The target is a PepSY domain-containing protein from Rhodoblastus sp.

Target sequence: MRYLGIPLLVLAMSAAGGAAAQDDNRPVPERACFSAPETREKILANGLADPFALLRAQAAEQRAEAIAVKLCRQGDVYVYEIDLLRRDGRLIHSRVDARSGRLTAQQGRR

Starting nanobody, numbered sequentially along its chain: QVQLQESGGGLVQAGGSLRLSCTTSGLTSSIKTLSWFRQAPGEEREFVGAIIWSLGYADYADSVKGRFTISRDNAKNTFYLQMNSLKTEDTAVYYCAASRRVPGDLAEEYDYWGQGTQVTVSS

Structure prediction before any mutation:
Amino acid sequence: MRYLGIPLLVLAMSAAGGAAAQDDNRPVPERACFSAPETREKILANGLADPFALLRAQAAEQRAEAIAVKLCRQGDVYVYEIDLLRRDGRLIHSRVDARSGRLTAQQGRR
Amino acid sequence: QVQLQESGGGLVQAGGSLRLSCTTSGLTSSIKTLSWFRQAPGEEREFVGAIIWSLGYADYADSVKGRFTISRDNAKNTFYLQMNSLKTEDTAVYYCAASRRVPGDLAEEYDYWGQGTQVTVSS
């Protein structure tokens, strides 16, 4: 992953690791995931995207069923982490930016 | 096995309030969403609202938004539908439902259903 196009805050956090380059296995800013009461508060207080709409969009796009969702924060970025199950048994994990509703990462496993 | 039972239905005058209860038993960690639906005579089952367990977040049909509220009591394995400012159009059999998925507002997305409780709103 290149530093170009990365927000300045991310670059500051990356520099704490002592290496100039960032890859999939390097430490990232502290990640925290929230309980149900905390999540409700965060959604309302921060104007986060409606999780029902996001889940339907992800399920339709991947032709899968959403079987888990949680809200997490990494640095100042809120993310919905969604597990999807396809009919063929493939499990997909999607990360969706909770403010914009944009898919930011996705991985599948079999 | 998952079991759902509604209670609290009855006759109420328009403008009044009523609270429905859904008592749950046999819920496993696989249950992700609980919801309320309603069905008036001769009509299709209509979504009222749902809550996603892991988010504590509820959403509602536009026709009831601002008047109805979903809540839960974890200690009693019960979730509720508080209905305020009732209208004659709210007359229906109300069902609670549960899903192993995190679905939206479609009845076919729900795996388990209660027997229903009648709500009648008189003018």
């Amino acid at each position: 992953m290149r530093y170009l196009g990365i927000p300045l805050l991310v670059l500051a956090m990356s520099a704490a690791g002592g290496a100039a380059a960032q890859d999939d296995n390097r430490p990232v800013p502290e990640r925290a995931c929230f309980s149900a009461p905390e999540t409700r508060e965060k959604i309302l207080a921060n104007g986060l995207a409606d999780p029902f709409a996001l889940l339907r969009a992800q399920a339709a796009e991947q032709r899968a069923e959403a079987i888990a969702v949680k809200l997490c924060r990494q640095g100042d970025v809120y993310v919905y982490e969604i597990d999807l199950l396809r009919r063929d048994g493939r499990l997909i994990h999607s990360r969706v930016d909770a403010r914009s509703g944009r898919l930011t990462a996705q991985q599948g496993r079999r | 096995q998952v079991q759902l039972q509604e209670s609290g239905g009855g006759l109420v005058q328009a403008g009044g309030s009523l609270r429905l209860s859904c008592t749950t038993s046999g819920l496993t960690s696989s249950i992700k969403t609980l919801s309320w639906f309603r069905q008036a005579p001769g009509e299709e089952r209509e979504f009222v609202g749902a809550i996603i367990w892991s988010l504590g977040y509820a959403d509602y049909a536009d026709s009831v938004k601002g008047r109805f509220t979903i809540s839960r009591d974890n200690a009693k394995n019960t979730f509720y539908l508080q209905m305020n400012s009732l209208k004659t159009e709210d007359t229906a059999v109300y069902y609670c439902a549960a899903s192993r998925r995190v679905p939206g507002d479609l009845a076919e997305e729900y795996d388990y259903w209660g027997q229903g409780t009648q709500v009648t709103v008189s003018s």

Every structure and binding outcome here is a computed prediction, not a measurement.

## Mutant 1: V102P

True or false: V102P weakens the nanobody's predicted binding. True, and greatly. In CDR3, binder V102 rests against target L55 and the A66–V69 strand, making a backbone hydrogen bond with A66. Proline instead meets target R56 and A59, and binder R101 loses its salt bridge to target E65. In this sequence, the rigid ring may redirect the loop. The starting design remains the reference, the best so far.

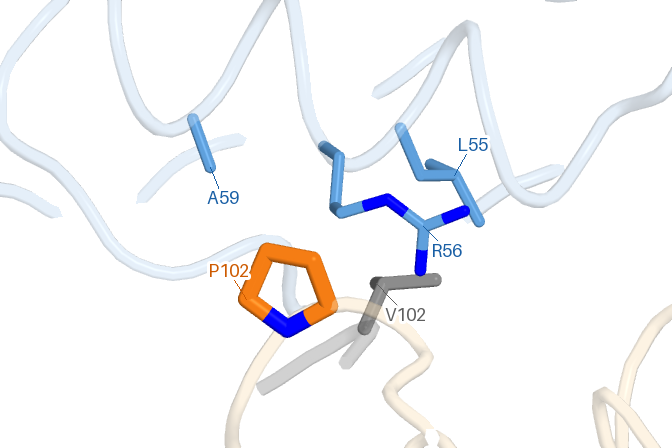
V102P near target L55, R56 and A59, with the old binder laid onto the new pose (old side chain gray, new orange, target residues blue). Only one of the repeated predictions is pictured each time, with dashes for its possible hydrogen bonds; the text counts only contacts that most of the models share.

## Mutant 2: I52D, G104K, D105A

Do I52D, G104K and D105A make predicted binding less effective? Yes, far less. In the reference, binder I52 in CDR2 lies against target F52, binder G104 grazes target F52 and R56, and binder D105 forms a salt bridge with that arginine. The mutant cannot be placed reliably. Charging a hydrophobic contact and removing a charge pair could both contribute.

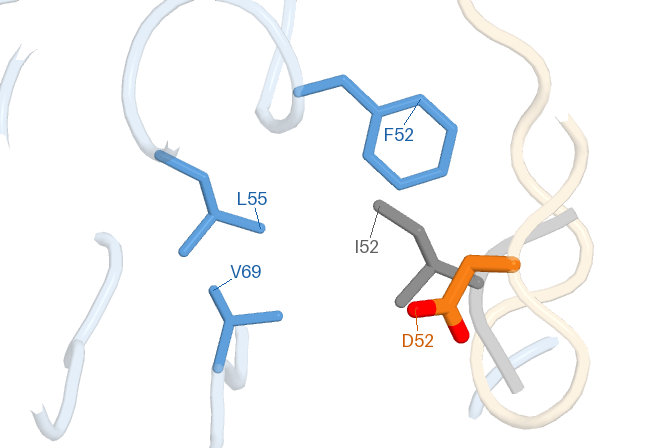
I52D with target F52, L55 and V69.

## Mutant 3: I52L, S54Q, Y57L

Might the I52L, S54Q, Y57L mutant be expected to bind more poorly? Yes, much more poorly. These CDR2 positions all touch the target: binder I52 meets target F52, binder S54 hydrogen-bonds to the backbone of target V69, and binder Y57 covers target I43, P51 and F52. No dependable pose emerges, and no single substitution can be blamed.

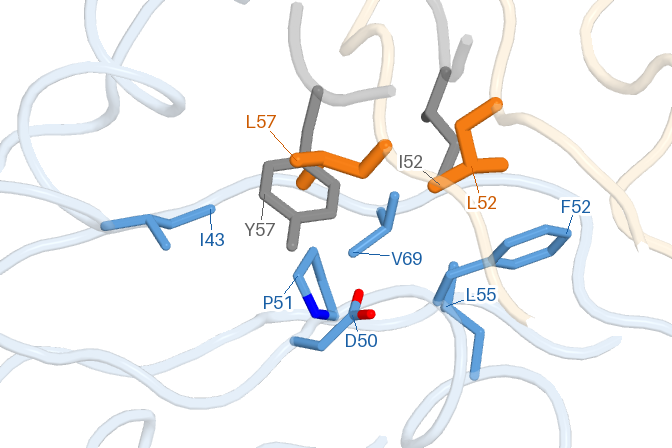
Y57L and I52L with target I43, P51, F52 and L55.

## Mutant 4: S54Y

What is the verdict on S54Y: tighter, looser or unchanged binding? Much looser, by prediction. The serine that bonds to the backbone of target V69 is gone, and the nanobody's placement becomes uncertain. Tyrosine also has a hydroxyl, but its ring probably cannot fit so close to the strand.

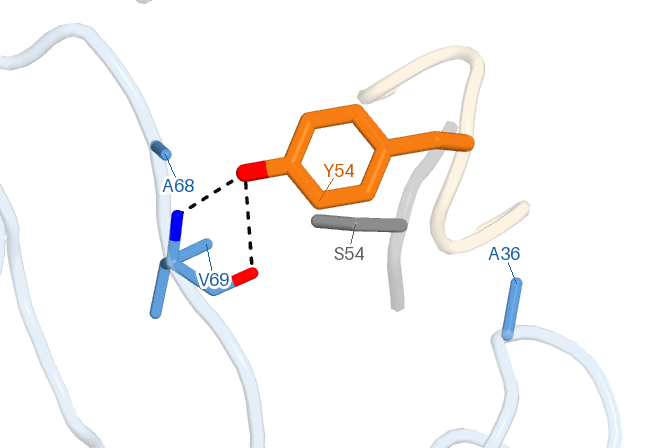
S54Y beside target A36, A68 and V69.

## Mutant 5: E109W

Rank E109W against the reference: which is predicted to bind more strongly? The reference. Neither glutamate nor tryptophan at this CDR3 position makes a lasting contact with the target, so the contacts do not explain the loss.

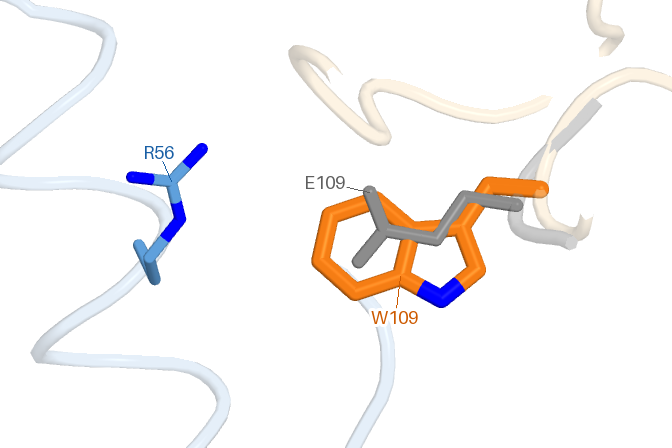
E109W with target R56.

## Mutant 6: P103V

What is the net effect of P103V? A gain in predicted binding. Both residues only brush target F52, but binder K32 in CDR1 gains a hydrogen bond to the backbone of target I67. Removing proline's constraint from CDR3 may let the neighboring loops settle differently. This mutant becomes the reference.

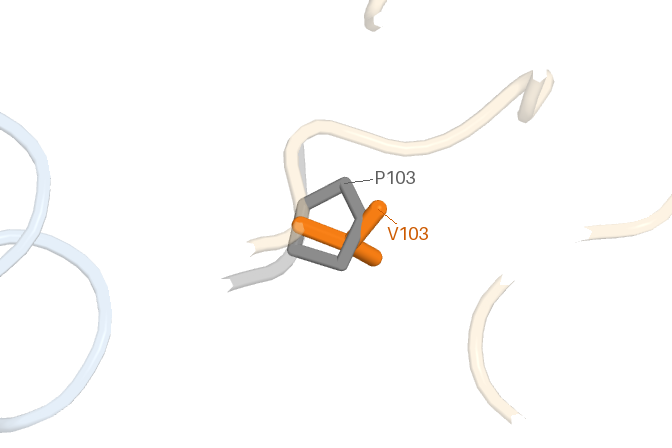
The P103V substitution in the binder.

## Mutant 7: S30R, W53I, V102P

True or false: S30R, W53I and V102P together weaken predicted binding. False, they strengthen it. Before and after, binder position 30 has no stable target contact and position 53 only skims target A36. Binder P102 gives up valine's hydrogen bond to target A66 but keeps its packing against target L55 and A66–V69.

Proline thus holds the site it left in mutant 1, perhaps because its neighbor is now valine rather than another proline. The contacts do not reveal which substitution brings the gain. All three pass into the new reference.

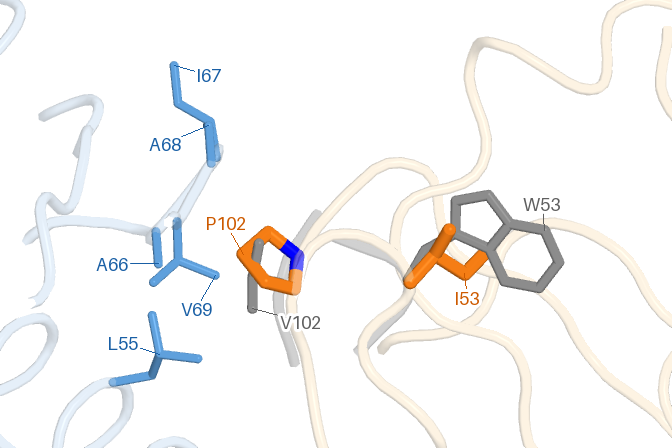
V102P and W53I with target L55 and A66–V69.

## Mutant 8: L55E, D59M, R101K

Do L55E, D59M and R101K render the nanobody less effective at binding? Yes, the predicted loss is large. In the reference, binder L55 nestles among target T39, P51, V69 and K70. Binder D59 touches target F52 near the like-charged D50, and binder R101 pairs with target E65. The mutant has no trustworthy pose, plausibly because glutamate brings charge into leucine's largely nonpolar site, though the substitutions are not separated here.

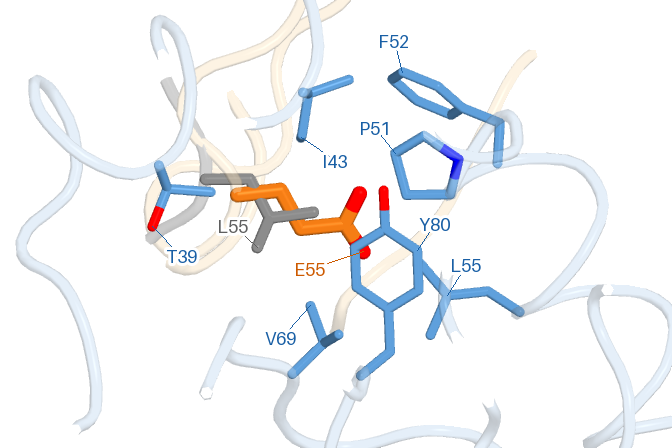
L55E laid onto the earlier pose, with target T39, P51, V69 and Y80.

## Mutant 9: R101K

Might R101K alone be expected to bind more poorly? No, predicted binding is similar. Lysine keeps the packing and salt bridge with target E65 while losing arginine's contact with target I67. Either positive side chain seems adequate, which points to the other substitutions in mutant 8. The reference keeps R101.

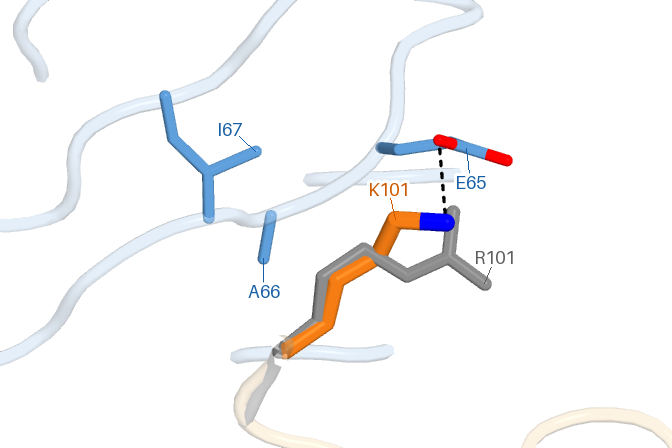
R101K beside target E65, A66 and I67.

## Mutant 10: I52Y, A58F, V103W

Give a verdict on I52Y, A58F and V103W: tighter, looser or the same? Far looser in the prediction. Binder I52 leans on target F52, which binder A58 and V103 scarcely reach. With three larger aromatic side chains, no convincing complex forms, possibly because they crowd this patch.

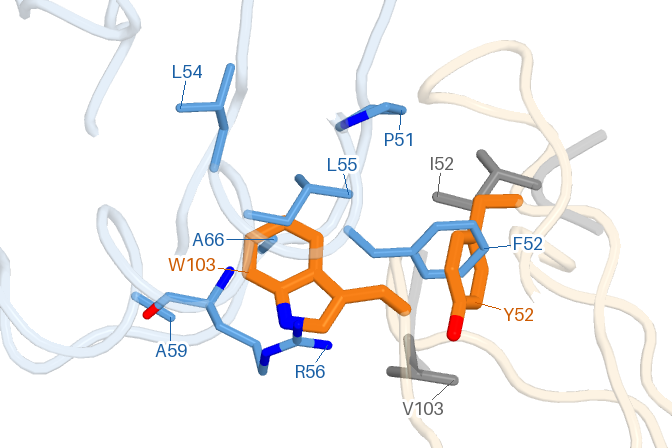
V103W and I52Y laid onto the earlier pose, with target P51, F52, L55 and R56.

## Mutant 11: I52L, S54A, Y57N

Which should bind more strongly, the I52L, S54A, Y57N mutant or the reference? The prediction favors the reference. Binder L52 reaches target P51 and L55 as well as F52. However, binder A54 lacks the hydroxyl that bonded to target V69, and binder N57 keeps target I43 and P51 but loses F52. These losses may outweigh the added packing.

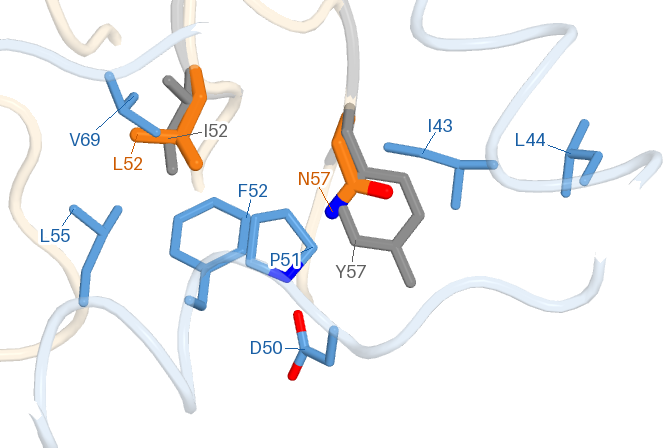
Y57N and I52L with target I43, P51, F52 and L55.

## Mutant 12: I52F

What is the net effect of I52F? A loss of predicted binding. The binder's new ring keeps target F52 and adds P51, L55 and V69, while binder P102 loses touch with that valine. The extra bulk may compete with CDR3 for space, so broader contact need not mean a better fit.

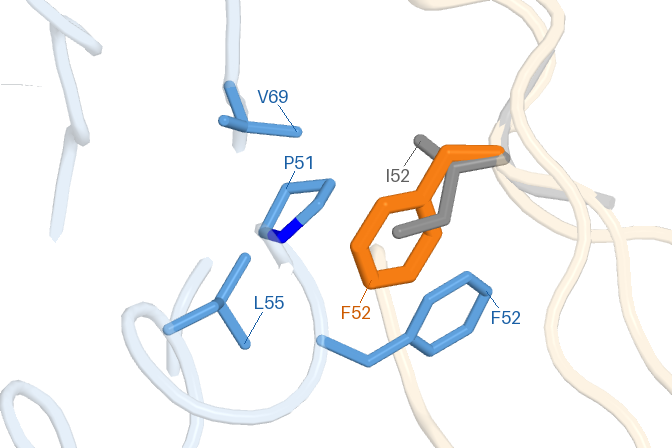
I52F among target P51, F52, L55 and V69.

## Mutant 13: L55R

True or false: L55R makes a weaker binder. True, it is predicted to be much weaker. Binder L55 fits against target T39, P51, V69 and K70 and shares a backbone hydrogen bond with target R40. Arginine leaves the pose unresolved, suggesting that a long, charged side chain suits this site poorly.

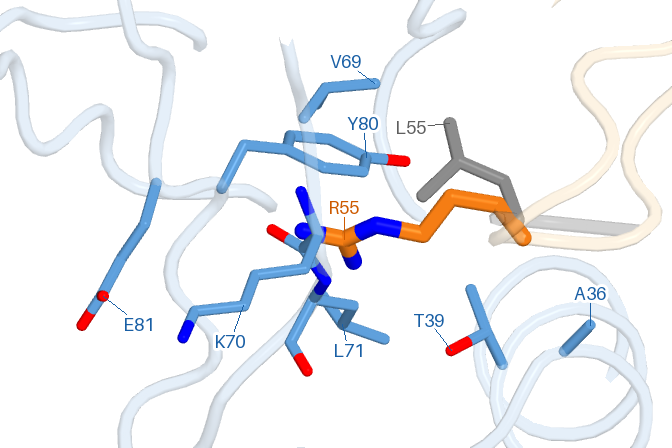
L55R laid onto the earlier pose, with target T39, V69, K70 and Y80.

## Mutant 14: Y57L, P102L, G104M

Do Y57L, P102L and G104M make modelled binding less effective? Yes, by a wide margin. Binder L57 keeps tyrosine's partners, and binder M104 now presses on target F52. Meanwhile, binder A50 loses target F52, and binder L102 lacks proline's contact with target L55. Packing along this target helix may be disturbed, although these modest shifts hardly explain so large a drop.

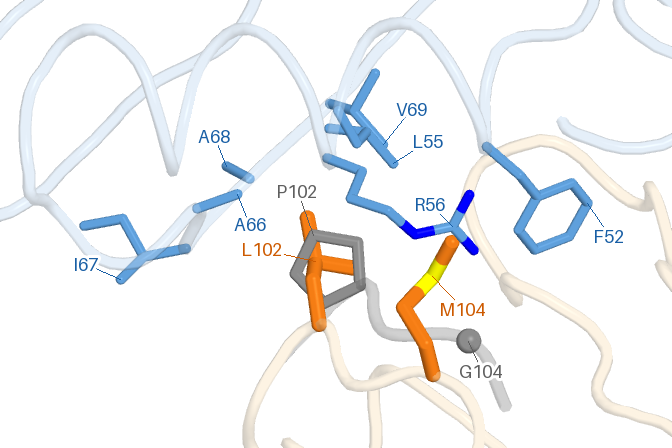
P102L and G104M with target F52, L55, R56 and A66–V69.

## Mutant 15: L55Y

Might L55Y be expected to bind more poorly? Yes, much poorer binding is expected. Leucine's fit between target T39, P51, V69 and K70 gives way to an uncertain pose. Tyrosine is uncharged, so size and shape probably matter here as well as polarity.

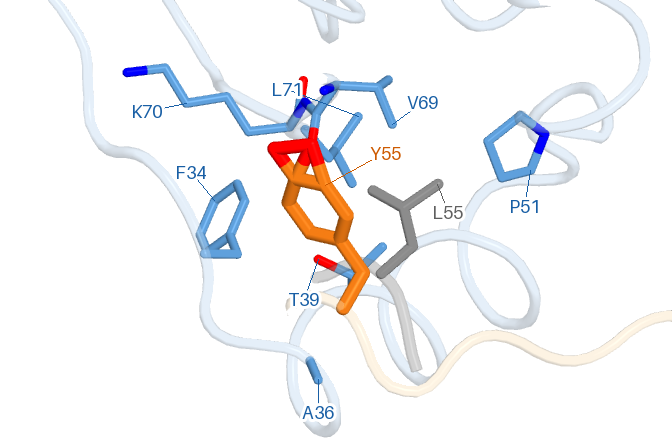
L55Y with target T39, P51, V69 and K70.

## Mutant 16: I53L, L55F, P102F

What is the verdict on I53L, L55F and P102F: tighter, looser or the same? Predicted binding is far looser. Binder I53 hardly meets target A36, but binder L55 and P102 both sit closely against the target strand around V69. The mutant finds no reliable placement. Phenylalanine may be too bulky at either site, though neither is tested alone.

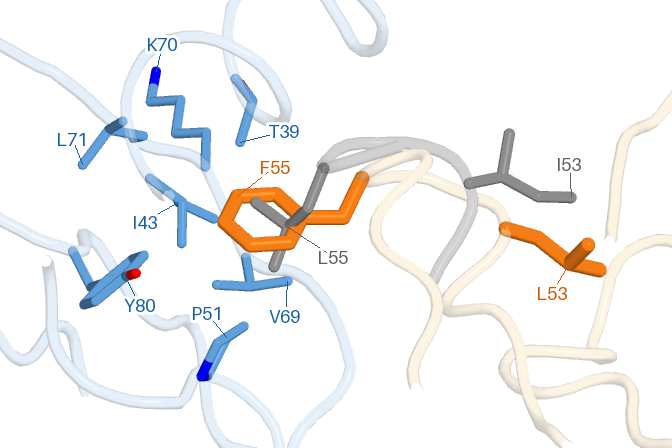
L55F and I53L with target T39, P51, V69 and K70.

## What the predictions favor

The best design is mutant 7, which carries S30R, W53I, V102P and P103V and is predicted to bind far better than the start.

Final sequence: QVQLQESGGGLVQAGGSLRLSCTTSGLTSRIKTLSWFRQAPGEEREFVGAIIISLGYADYADSVKGRFTISRDNAKNTFYLQMNSLKTEDTAVYYCAASRRPVGDLAEEYDYWGQGTQVTVSS

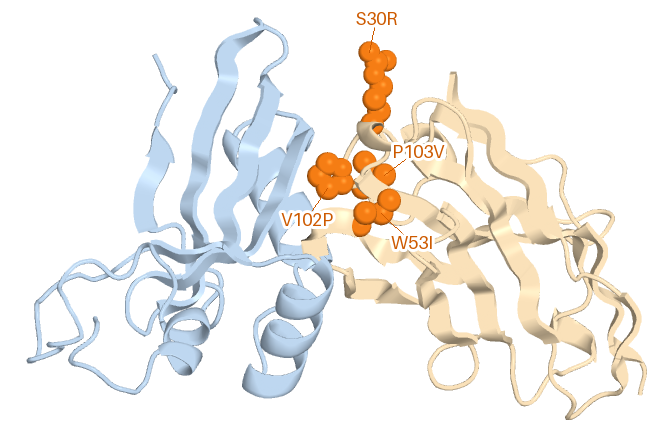
The final complex, with the target pale blue, the binder pale orange and side chains that differ from the start as orange spheres.

The predictions favor compact hydrophobic packing around target P51, F52 and L55 and along the E65–K70 strand. In the binder's CDR2, that means leucine at 55, isoleucine at 52 and a small hydrogen-bonding serine at 54. Tyrosine at 57 also looks worth keeping, though it is only changed in combinations.

In CDR3, they favor arginine or lysine at 101 opposite target E65. Binder position 102 packs well as valine, or as proline in the company of V103, R30 and I53. Valine at 103 is preferred to proline and comes with a hydrogen bond from binder K32 to the target strand.

They disfavor charged or aromatic residues at binder position 55, aromatic rings at 52 and 54, tryptophan at 109, and adjacent prolines at 102 and 103. The predicted gains come from mutants that preserve the central packing while changing residues at its edges.